The target is a phosphotyrosine protein phosphatase I domain-containing protein from a Candidatus Uhrbacteria bacterium: MGMKILTMCAFGKNRSRYLAEYLEKKGYDTDFAGVCQDHDEVQEKIDVADVIIAVHPDIKEQLQLWYDVKQKMIIGLNVEDRPEVVLPEGKTLDGEAWGDFQEKEVYPKLIKDIEERLK

The starting design is a helical minibinder of 90 residues: MTPEERRQLEEILEYIRRSSERMQAAAREASAGIYRDLAAGRKNGEITEKYVELYSEKYGLSEAQVYYALFLAFRLARLVQRVAERARRQ

Co-folded model of the target and the binder:
């Protein structure tokens, strides 16, 4: 596998890290980052990547607005993890409970979305 | 301000407006602080760490909520910084 995949979310903590780990287990050469991380570090990862996967339209937009993406392929997914959207009204989750929720309700959508793109 | 920058600004403000009152307060205060910290040359990682710690307690937000408020705040601060930088060049 010669293609390098960079997955991106807001801060490089959750959606992009999970997706990169999933794809790595599938045999892809991957890395991950957040559009709000240190600019030069993120730009360096973009420069060596062949394909960029943005987990949400807002991430794709920030990527294209603030970074030099040249002519690299950008795959845009549509996976929301904003707590006010993905949780019942008025509910908050923290720590392990939030992590468990993401594993059960958010990350499967990432996998479904990327698997549809890889067909 | 370009038409694209205006569209981005309006979108960010809409996201903030549709958030809970605590999220709105956090996002607005963080955006001003992030703007000052970026202008001072601080790194995004340092800024993020500072505001995650500060606003979890101050606003009673979950970690997920704080990070989302910071995402909106970074977007706003970066946009304002770009517009201000362009104006200074003229």
């Amino acid at each position: 596998m010669g293609m390098k995949i960079l997955t991106m979310c807001a801060f490089g903590k959750n959606r992009s890290r999970y997706l990169a780990e999933y794809l790595e287990k599938k045999g892809y050469d991957t890395d991950f980052a957040g559009v709000c991380q240190d600019h030069d570090e993120v730009q360096e990862k973009i420069d060596v990547a062949d394909v960029i996967i943005a987990v949400h339209p807002d991430i794709k937009e920030q990527l294209q607005l603030w970074y030099d993406v040249k002519q690299k392929m950008i795959i845009g997914l549509n996976v929301e993890d904003r707590p006010e959207v993905v949780l019942p009204e008025g509910k908050t989750l923290d720590g392990e409970a939030w992590g468990d929720f993401q594993e059960k309700e958010v990350y499967p959508k990432l996998i479904k979305d990327i698997e549809e793109r890889l067909k | 301000m370009t038409p694209e920058e205006r569209r981005q600004l309006e979108e960010i403000l809409e996201y903030i407006r549709r958030s809970s009152e605590r999220m709105q307060a956090a996002a607005r205060e963080a955006s001003a602080g992030i703007y000052r910290d970026l202008a001072a040359g601080r790194k995004n990682g340092e800024i993020t760490e500072k505001y995650v710690e500060l606003y979890s307690e101050k606003y009673g937000l979950s970690e997920a909520q704080v990070y989302y408020a910071l995402f909106l705040a970074f977007r706003l601060a970066r946009l304002v910084q770009r517009v201000a930088e362009r104006a200074r060049r003229q």

On the target, the site comprises loops bearing Phe11, Cys36, Arg82 and Asp94, a helix presenting Asp58, Glu61, Leu65 and Trp66, and nearby Glu84 and Trp98. The binder meets it chiefly through helix 4. All structures and binding effects here are inferred by computation, not observed. Residues are the binder's unless assigned to the target, and each step mutates the parent, the best design up to that point.

The first step is Phe74His, in helix 4, where the phenyl ring rests against target Phe11 and Cys36. Judged against the parent, the variant's predicted hold is far looser. Histidine keeps both neighbours, so its smaller, more polar ring probably suits this nonpolar patch less well.

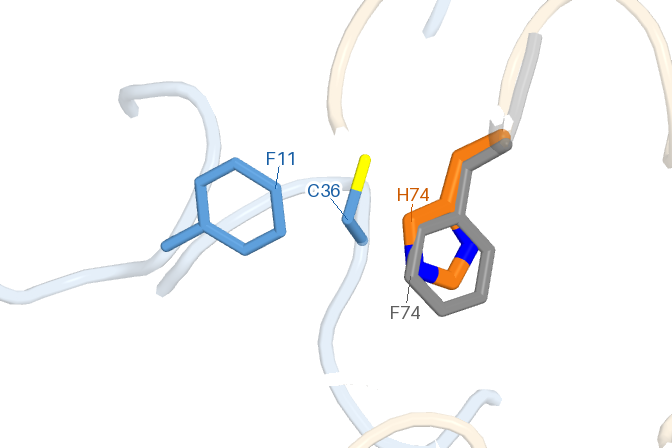
Phe74His beside target Phe11 and Cys36, with the old side chain gray, the new one orange and target residues blue. Dashes in these pictures mark polar contacts in a single prediction; a bond that most other predictions lack is treated as absent in the text.

Tyr68Arg replaces a helix 4 tyrosine that lies against target Arg82 and hydrogen bonds to it. Following this mutation, the binder is expected to bind less tightly. Arginine forms salt bridges with target Asp58 and Glu84 but brings positive charge beside target Arg82, while Ser20 and Met23 lose contact with target Glu84. The new ion pairs apparently cannot repay these costs.

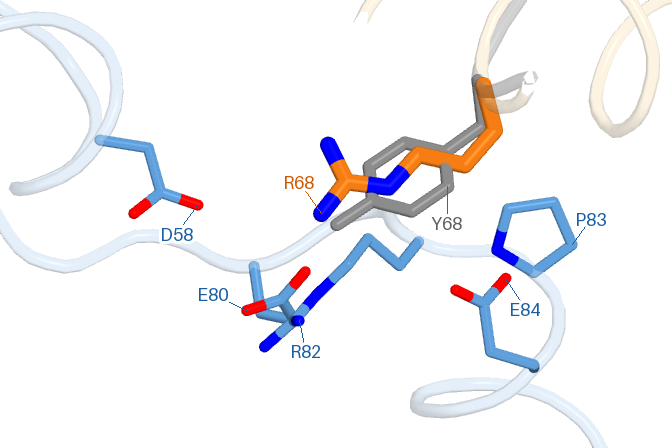
Tyr68Arg with target Asp58, Arg82 and Glu84.

Asn44Arg, Tyr67Trp and Leu70Tyr come together. In helix 3, Asn44 hydrogen bonds along target Cys36 to Asp38; in helix 4, Tyr67 leans on target Phe11 and Lys13, and Leu70 grazes the same phenylalanine. The computed consequence for complex formation is a large loss. No reliable binding arrangement emerges. Three larger side chains may crowd these loops, but their effects cannot be separated.

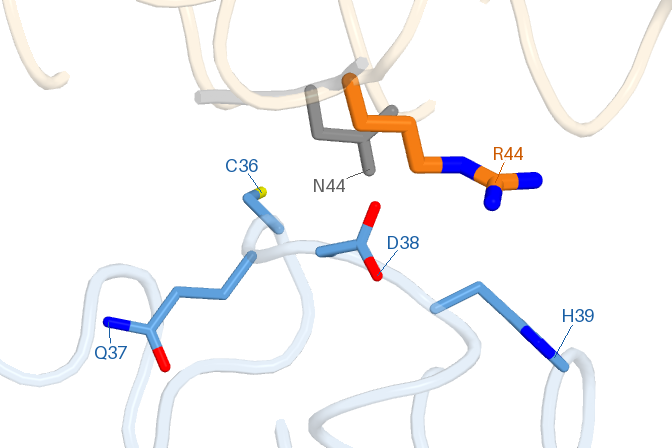
Asn44Arg with target Cys36, Gln37 and Asp38.

Gln8Ser shortens a helix 1 residue that hydrogen bonds to target Glu61 and lies against it and target Leu65. The variant's modelled hold is firmer than the parent's. Serine keeps the hydrogen bond without the packing, and Glu4 no longer sits near target Glu61, which may relieve repulsion. This variant becomes the parent.

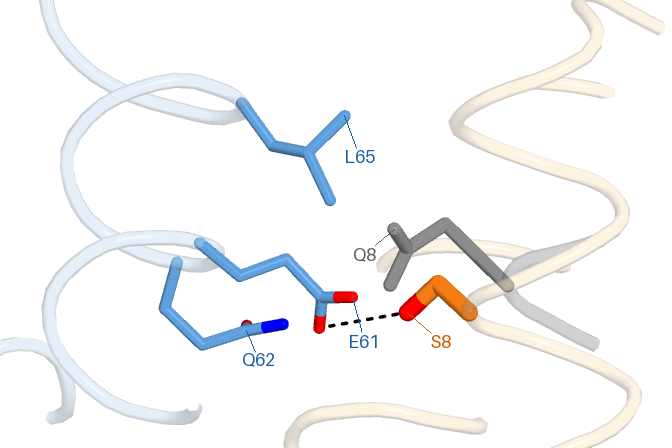
Gln8Ser with target Glu61 and Leu65.

Ala64Val enlarges a helix 4 residue nestled against target Pro83 and Trp98. With valine, the binder is predicted to bind less tightly. The same partners remain, but Asn44 loses its packing against target Asp38. A branched side chain in this close fit may displace the binder slightly.

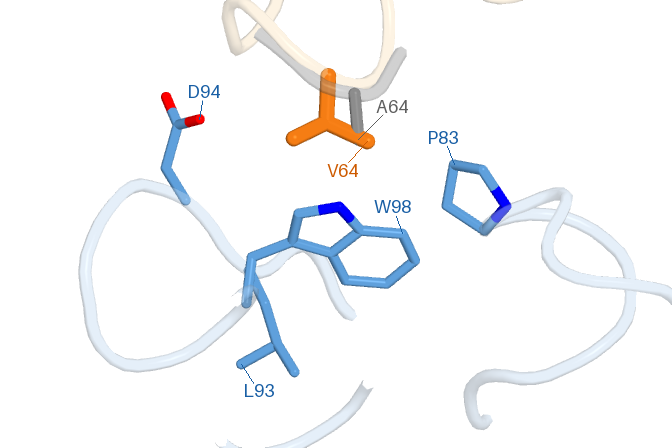
Ala64Val with target Pro83 and Trp98.

Arg78His alters a helix 4 arginine that lies on target Trp66 and hydrogen bonds to target Tyr67 and the backbone of target Val35. The calculated effect on complex formation is a loss. Histidine stays on the tryptophan but exchanges those bonds for one to target Gln62, suggesting that arginine's reach matters.

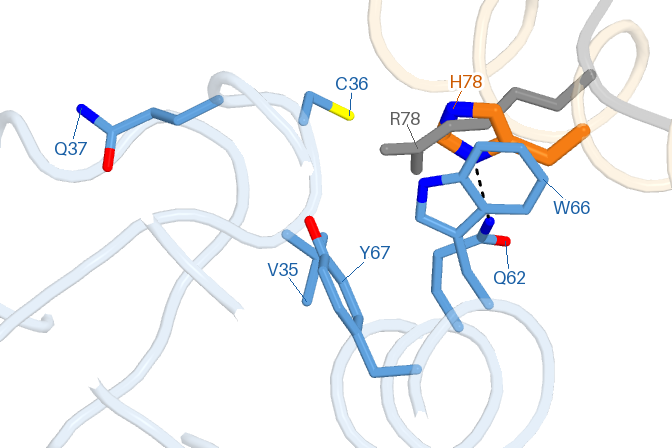
Arg78His with target Val35, Gln62, Trp66 and Tyr67.

Further along helix 4, Arg82Tyr replaces a residue that touches target Trp66 and hydrogen bonds to the backbone of target Leu65. Relative to the parent, the predicted hold is looser. Tyrosine retains only the tryptophan contact, so the missing backbone bond is the likely cost.

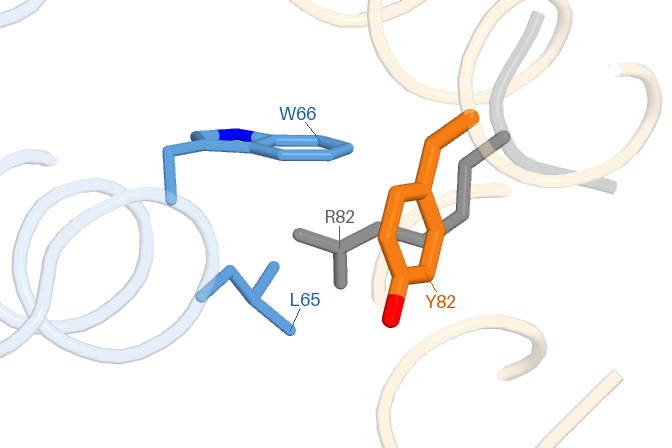
Arg82Tyr with target Leu65 and Trp66.

Phe71Asp changes a helix 4 ring enclosed by target Ala10, Phe11, Cys36, Asp58, Ile59 and Gln62. After this mutation, binding is expected to be much weaker. Aspartate reaches only target Phe11, and the hydrogen bonds from Ser8 and Gly45 to the target disappear. It probably leaves the pocket underfilled while bringing negative charge near target Asp58.

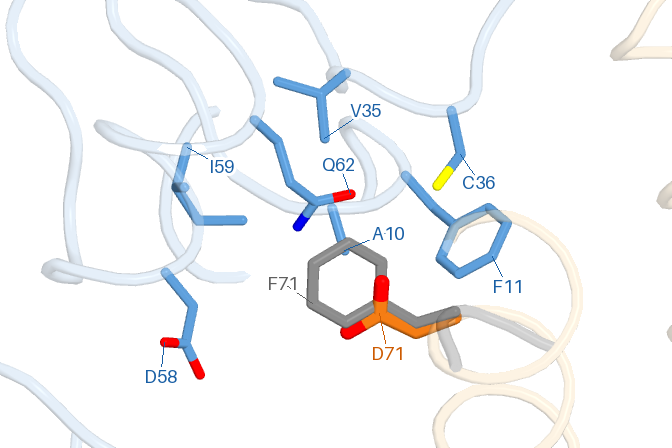
Phe71Asp with target Ala10, Phe11, Cys36, Asp58 and Ile59.

The next step combines Glu5Ile, Glu11Tyr and Ser62Arg. In helix 1, Glu5 has no lasting target contact and Glu11 lies near the like charges of target Asp58 and Glu61; Ser62, in a loop, brushes target Leu93 and Asp94. For complex formation, the prediction is a large loss. Arg62 gains a salt bridge with target Asp94, Tyr11 hardly meets the target and Ile5 stays clear, while Gln65 moves from target Pro83 to Thr92. These contacts do not explain the loss.

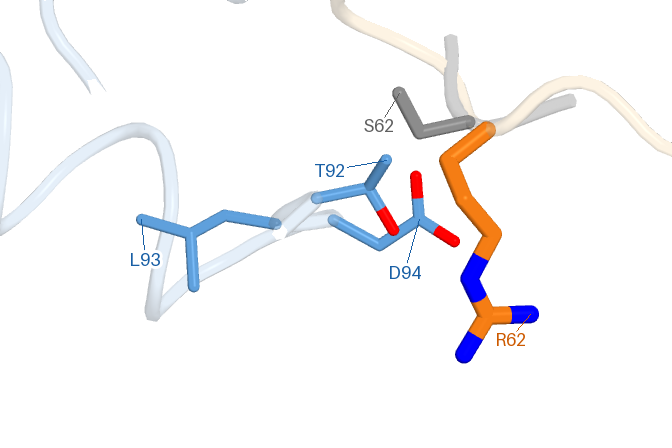
Ser62Arg with target Thr92, Leu93 and Asp94.

Glu4Lys reverses the charge of a helix 1 residue that only skims target Leu65. Judged against the parent, the modelled hold is neither appreciably firmer nor looser. Lysine settles on the leucine but finds no salt bridge, perhaps explaining the indifference. The parent is retained.

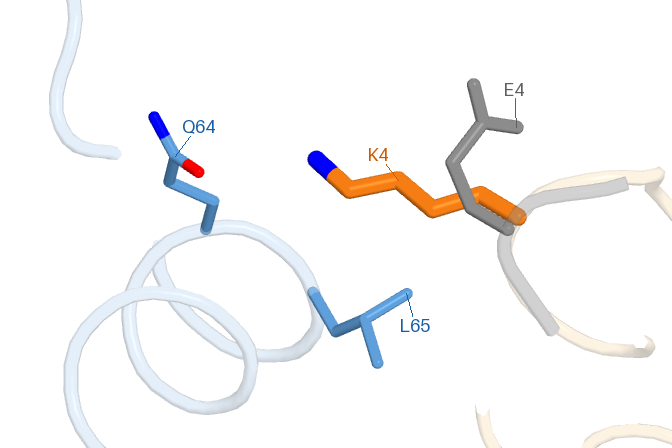
Glu4Lys with target Gln64 and Leu65.

Tyr67Asn removes the helix 4 ring that leans on target Phe11 and Lys13. The resulting binder is predicted to bind less tightly. Asparagine scarcely reaches the phenylalanine and loses the lysine, probably because it is too short to cover them.

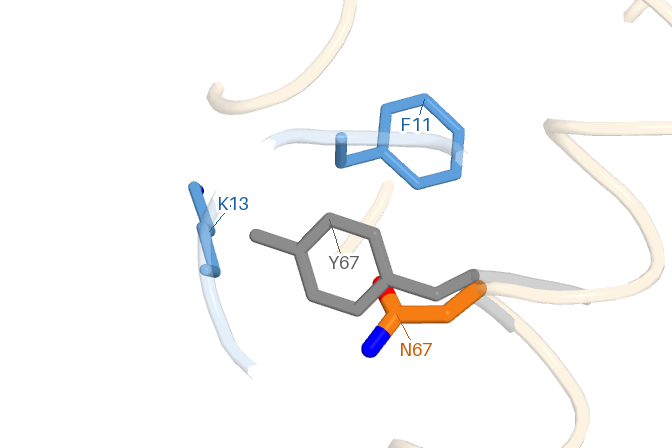
Tyr67Asn with target Phe11 and Lys13.

Glu5Val, Ala64Leu and Phe71Glu then alter, respectively, a residue without steady target contact, the alanine against target Pro83 and Trp98, and the ring in the pocket beside target Phe11. Their computed consequence is a large loss, with no dependable model of the complex. Crowding at position 64 and charge at 71 would agree with earlier steps, though neither is isolated here.

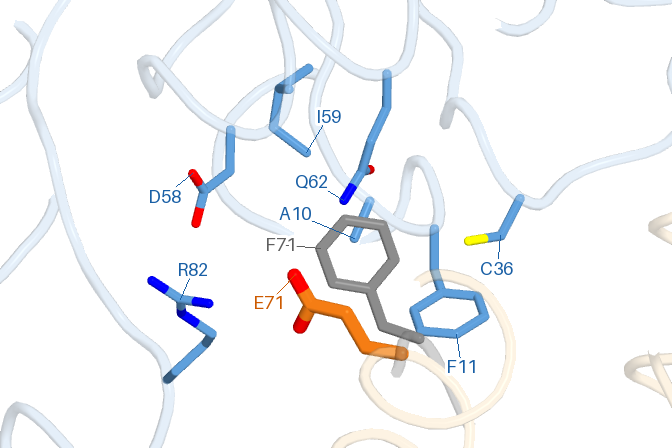
Phe71Glu with target Ala10, Phe11, Cys36 and Asp58.

Glu5Tyr changes that helix 1 glutamate alone, again starting from no steady target contact. Against the parent, the predicted hold is far looser. Tyrosine reaches target Leu65, while Ala64 loses target Pro83, changes too modest to explain the result. Every variant lacking Glu5 fares poorly, so it may support the binder's own structure.

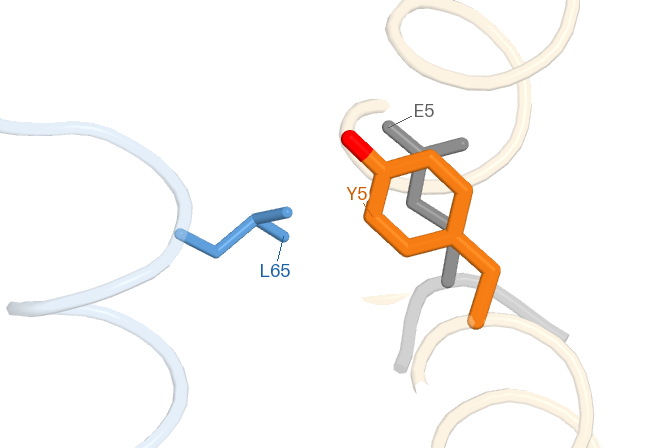
Glu5Tyr with target Leu65.

Gly33Ser lies in helix 2, where the glycine makes no sustained contact with the target. Following this mutation, the binder is expected to bind more tightly. Serine makes none either, so any benefit is presumably indirect: replacing flexible glycine may steady the helix. The mutation is carried forward.

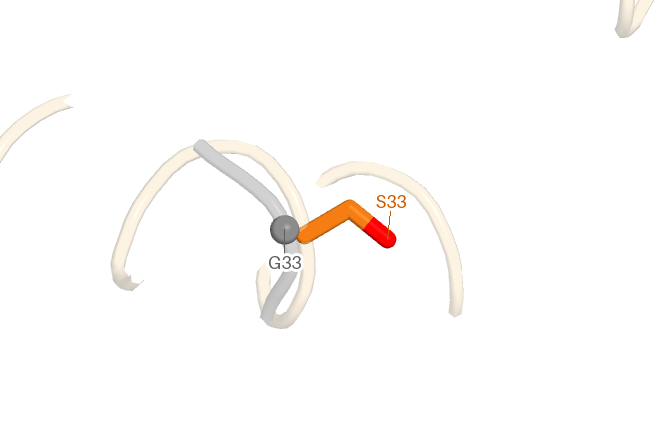
Gly33Ser, with no target residue near enough to draw.

Glu4Tyr, Ser19His and Leu79Met are introduced together. Glu4 skims target Leu65, the loop residue Ser19 brushes target Glu84, and Leu79 in helix 4 rests on target Trp66. The modelled consequence for complex formation is a loss. Tyr4 lies on the leucine, His19 hydrogen bonds to target Arg82 and Met79 keeps the tryptophan. However, Ser8 loses its bond to target Glu61, a possible cost that cannot be assigned to one mutation.

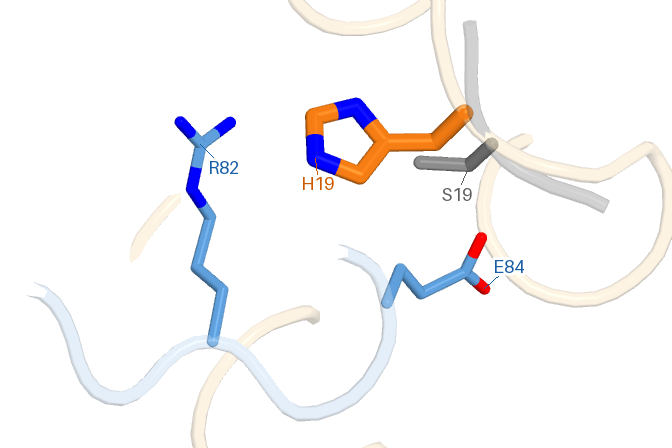
Ser19His with target Arg82 and Glu84.

Tyr68Glu, Phe71Tyr and Arg78Tyr all fall in helix 4. In this parent, Tyr68 hydrogen bonds to target Arg15 and Asp81, Phe71 fills its pocket, and Arg78 contacts target Trp66 and the target Val35 backbone. The variant's predicted hold is looser. Glu68 bonds instead to the target Glu84 backbone, Tyr71 keeps the pocket contacts except target Gln62, and Tyr78 loses the backbone bond. Arg75 also loses its salt bridge with target Glu61. Any of these changes may contribute.

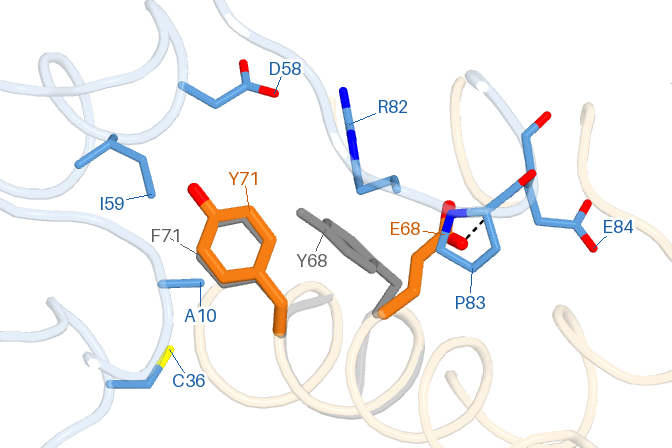
Phe71Tyr and Tyr68Glu with target Cys36, Asp58, Arg82 and Glu84.

Glu53Lys reverses a charge in helix 3 that has no persistent target partner. This binder is expected to bind about as tightly as the parent. Lysine also stays clear of the target, consistent with a tolerant position, and the mutation is not kept.

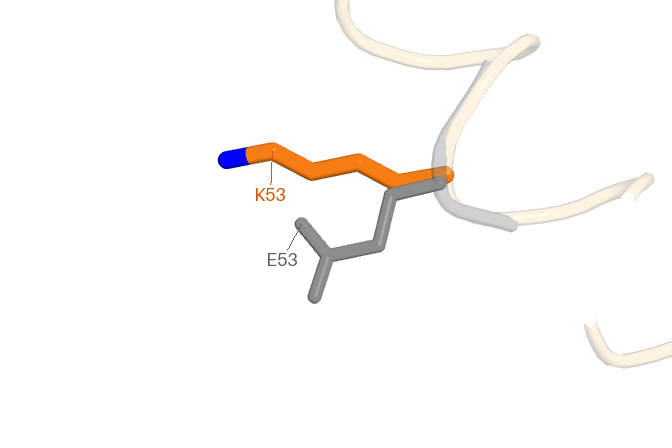
Glu53Lys, with no target residue within drawing range.

Glu11Gln is combined with Ala27Val in helix 2 and Ala77Val in helix 4. Glu11 faces the negative charges of target Asp58 and Glu61, whereas neither alanine steadily touches the target. The computed effect on complex formation is a gain. Gln11 hydrogen bonds to target Asp58, plausibly turning repulsion into attraction, although Met23 and Gly45 lose target contacts. The valines remain off the interface and might improve internal packing, so credit cannot be divided. All three mutations enter the parent.

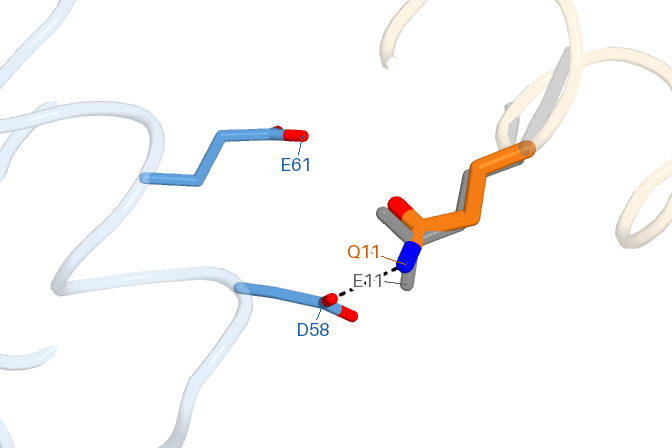
Glu11Gln with target Asp58 and Glu61.

Phe71Val puts a small hydrophobic residue in place of the ring enclosed by the target pocket. Judged against the parent, its predicted hold is far looser. Valine touches only target Phe11 and Cys36, and Ser8 loses its bond to target Glu61. Together with the aspartate result, this suggests that the pocket needs bulk as well as nonpolar character.

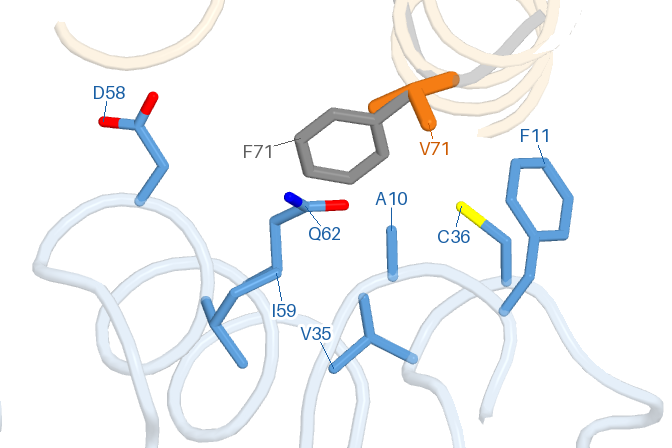
Phe71Val with target Ala10, Phe11, Cys36, Ile59 and Gln62.

The best design carries Gln8Ser, Glu11Gln, Ala27Val, Gly33Ser and Ala77Val. It has a confidently modelled interface and is predicted to bind far better than the starting design.

Its sequence is: MTPEERRSLEQILEYIRRSSERMQAAVREASASIYRDLAAGRKNGEITEKYVELYSEKYGLSEAQVYYALFLAFRLVRLVQRVAERARRQ

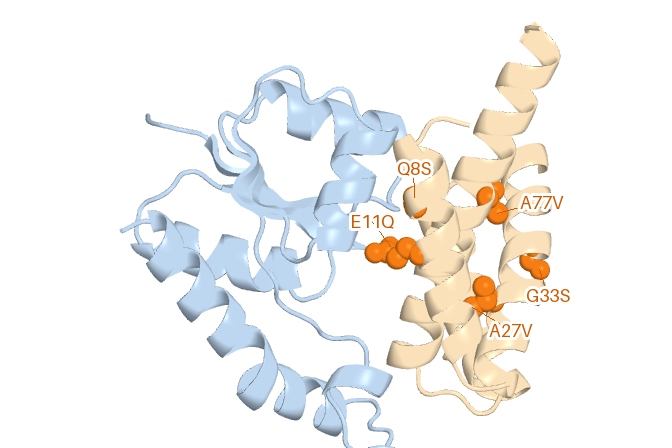
The final complex, with the target pale blue, the binder pale orange and side chains that differ from the start as orange spheres.

The predictions favor a binder whose helix 4 presents aromatic rings around target Phe11: phenylalanine at 71 to fill the pocket, phenylalanine at 74 and tyrosine at 67. They also prefer tyrosine at 68 against target Arg82, a small alanine at 64 against target Pro83 and Trp98, and arginines at 78 and 82 that reach the target backbone around Trp66. Arg75 pairs with target Asp58 and Glu61, and Asn44 bonds along the target Cys36 loop, though neither is tested alone.

Facing the target's acidic helix, the models favor neutral hydrogen-bonding residues: serine at 8 and, less certainly, glutamine at 11. Outside the interface, they favor serine at 33 and retention of Glu5. They disfavor shrinking the aromatic residues or making them more polar, enlarging position 64, and adding salt bridges at the expense of existing contacts.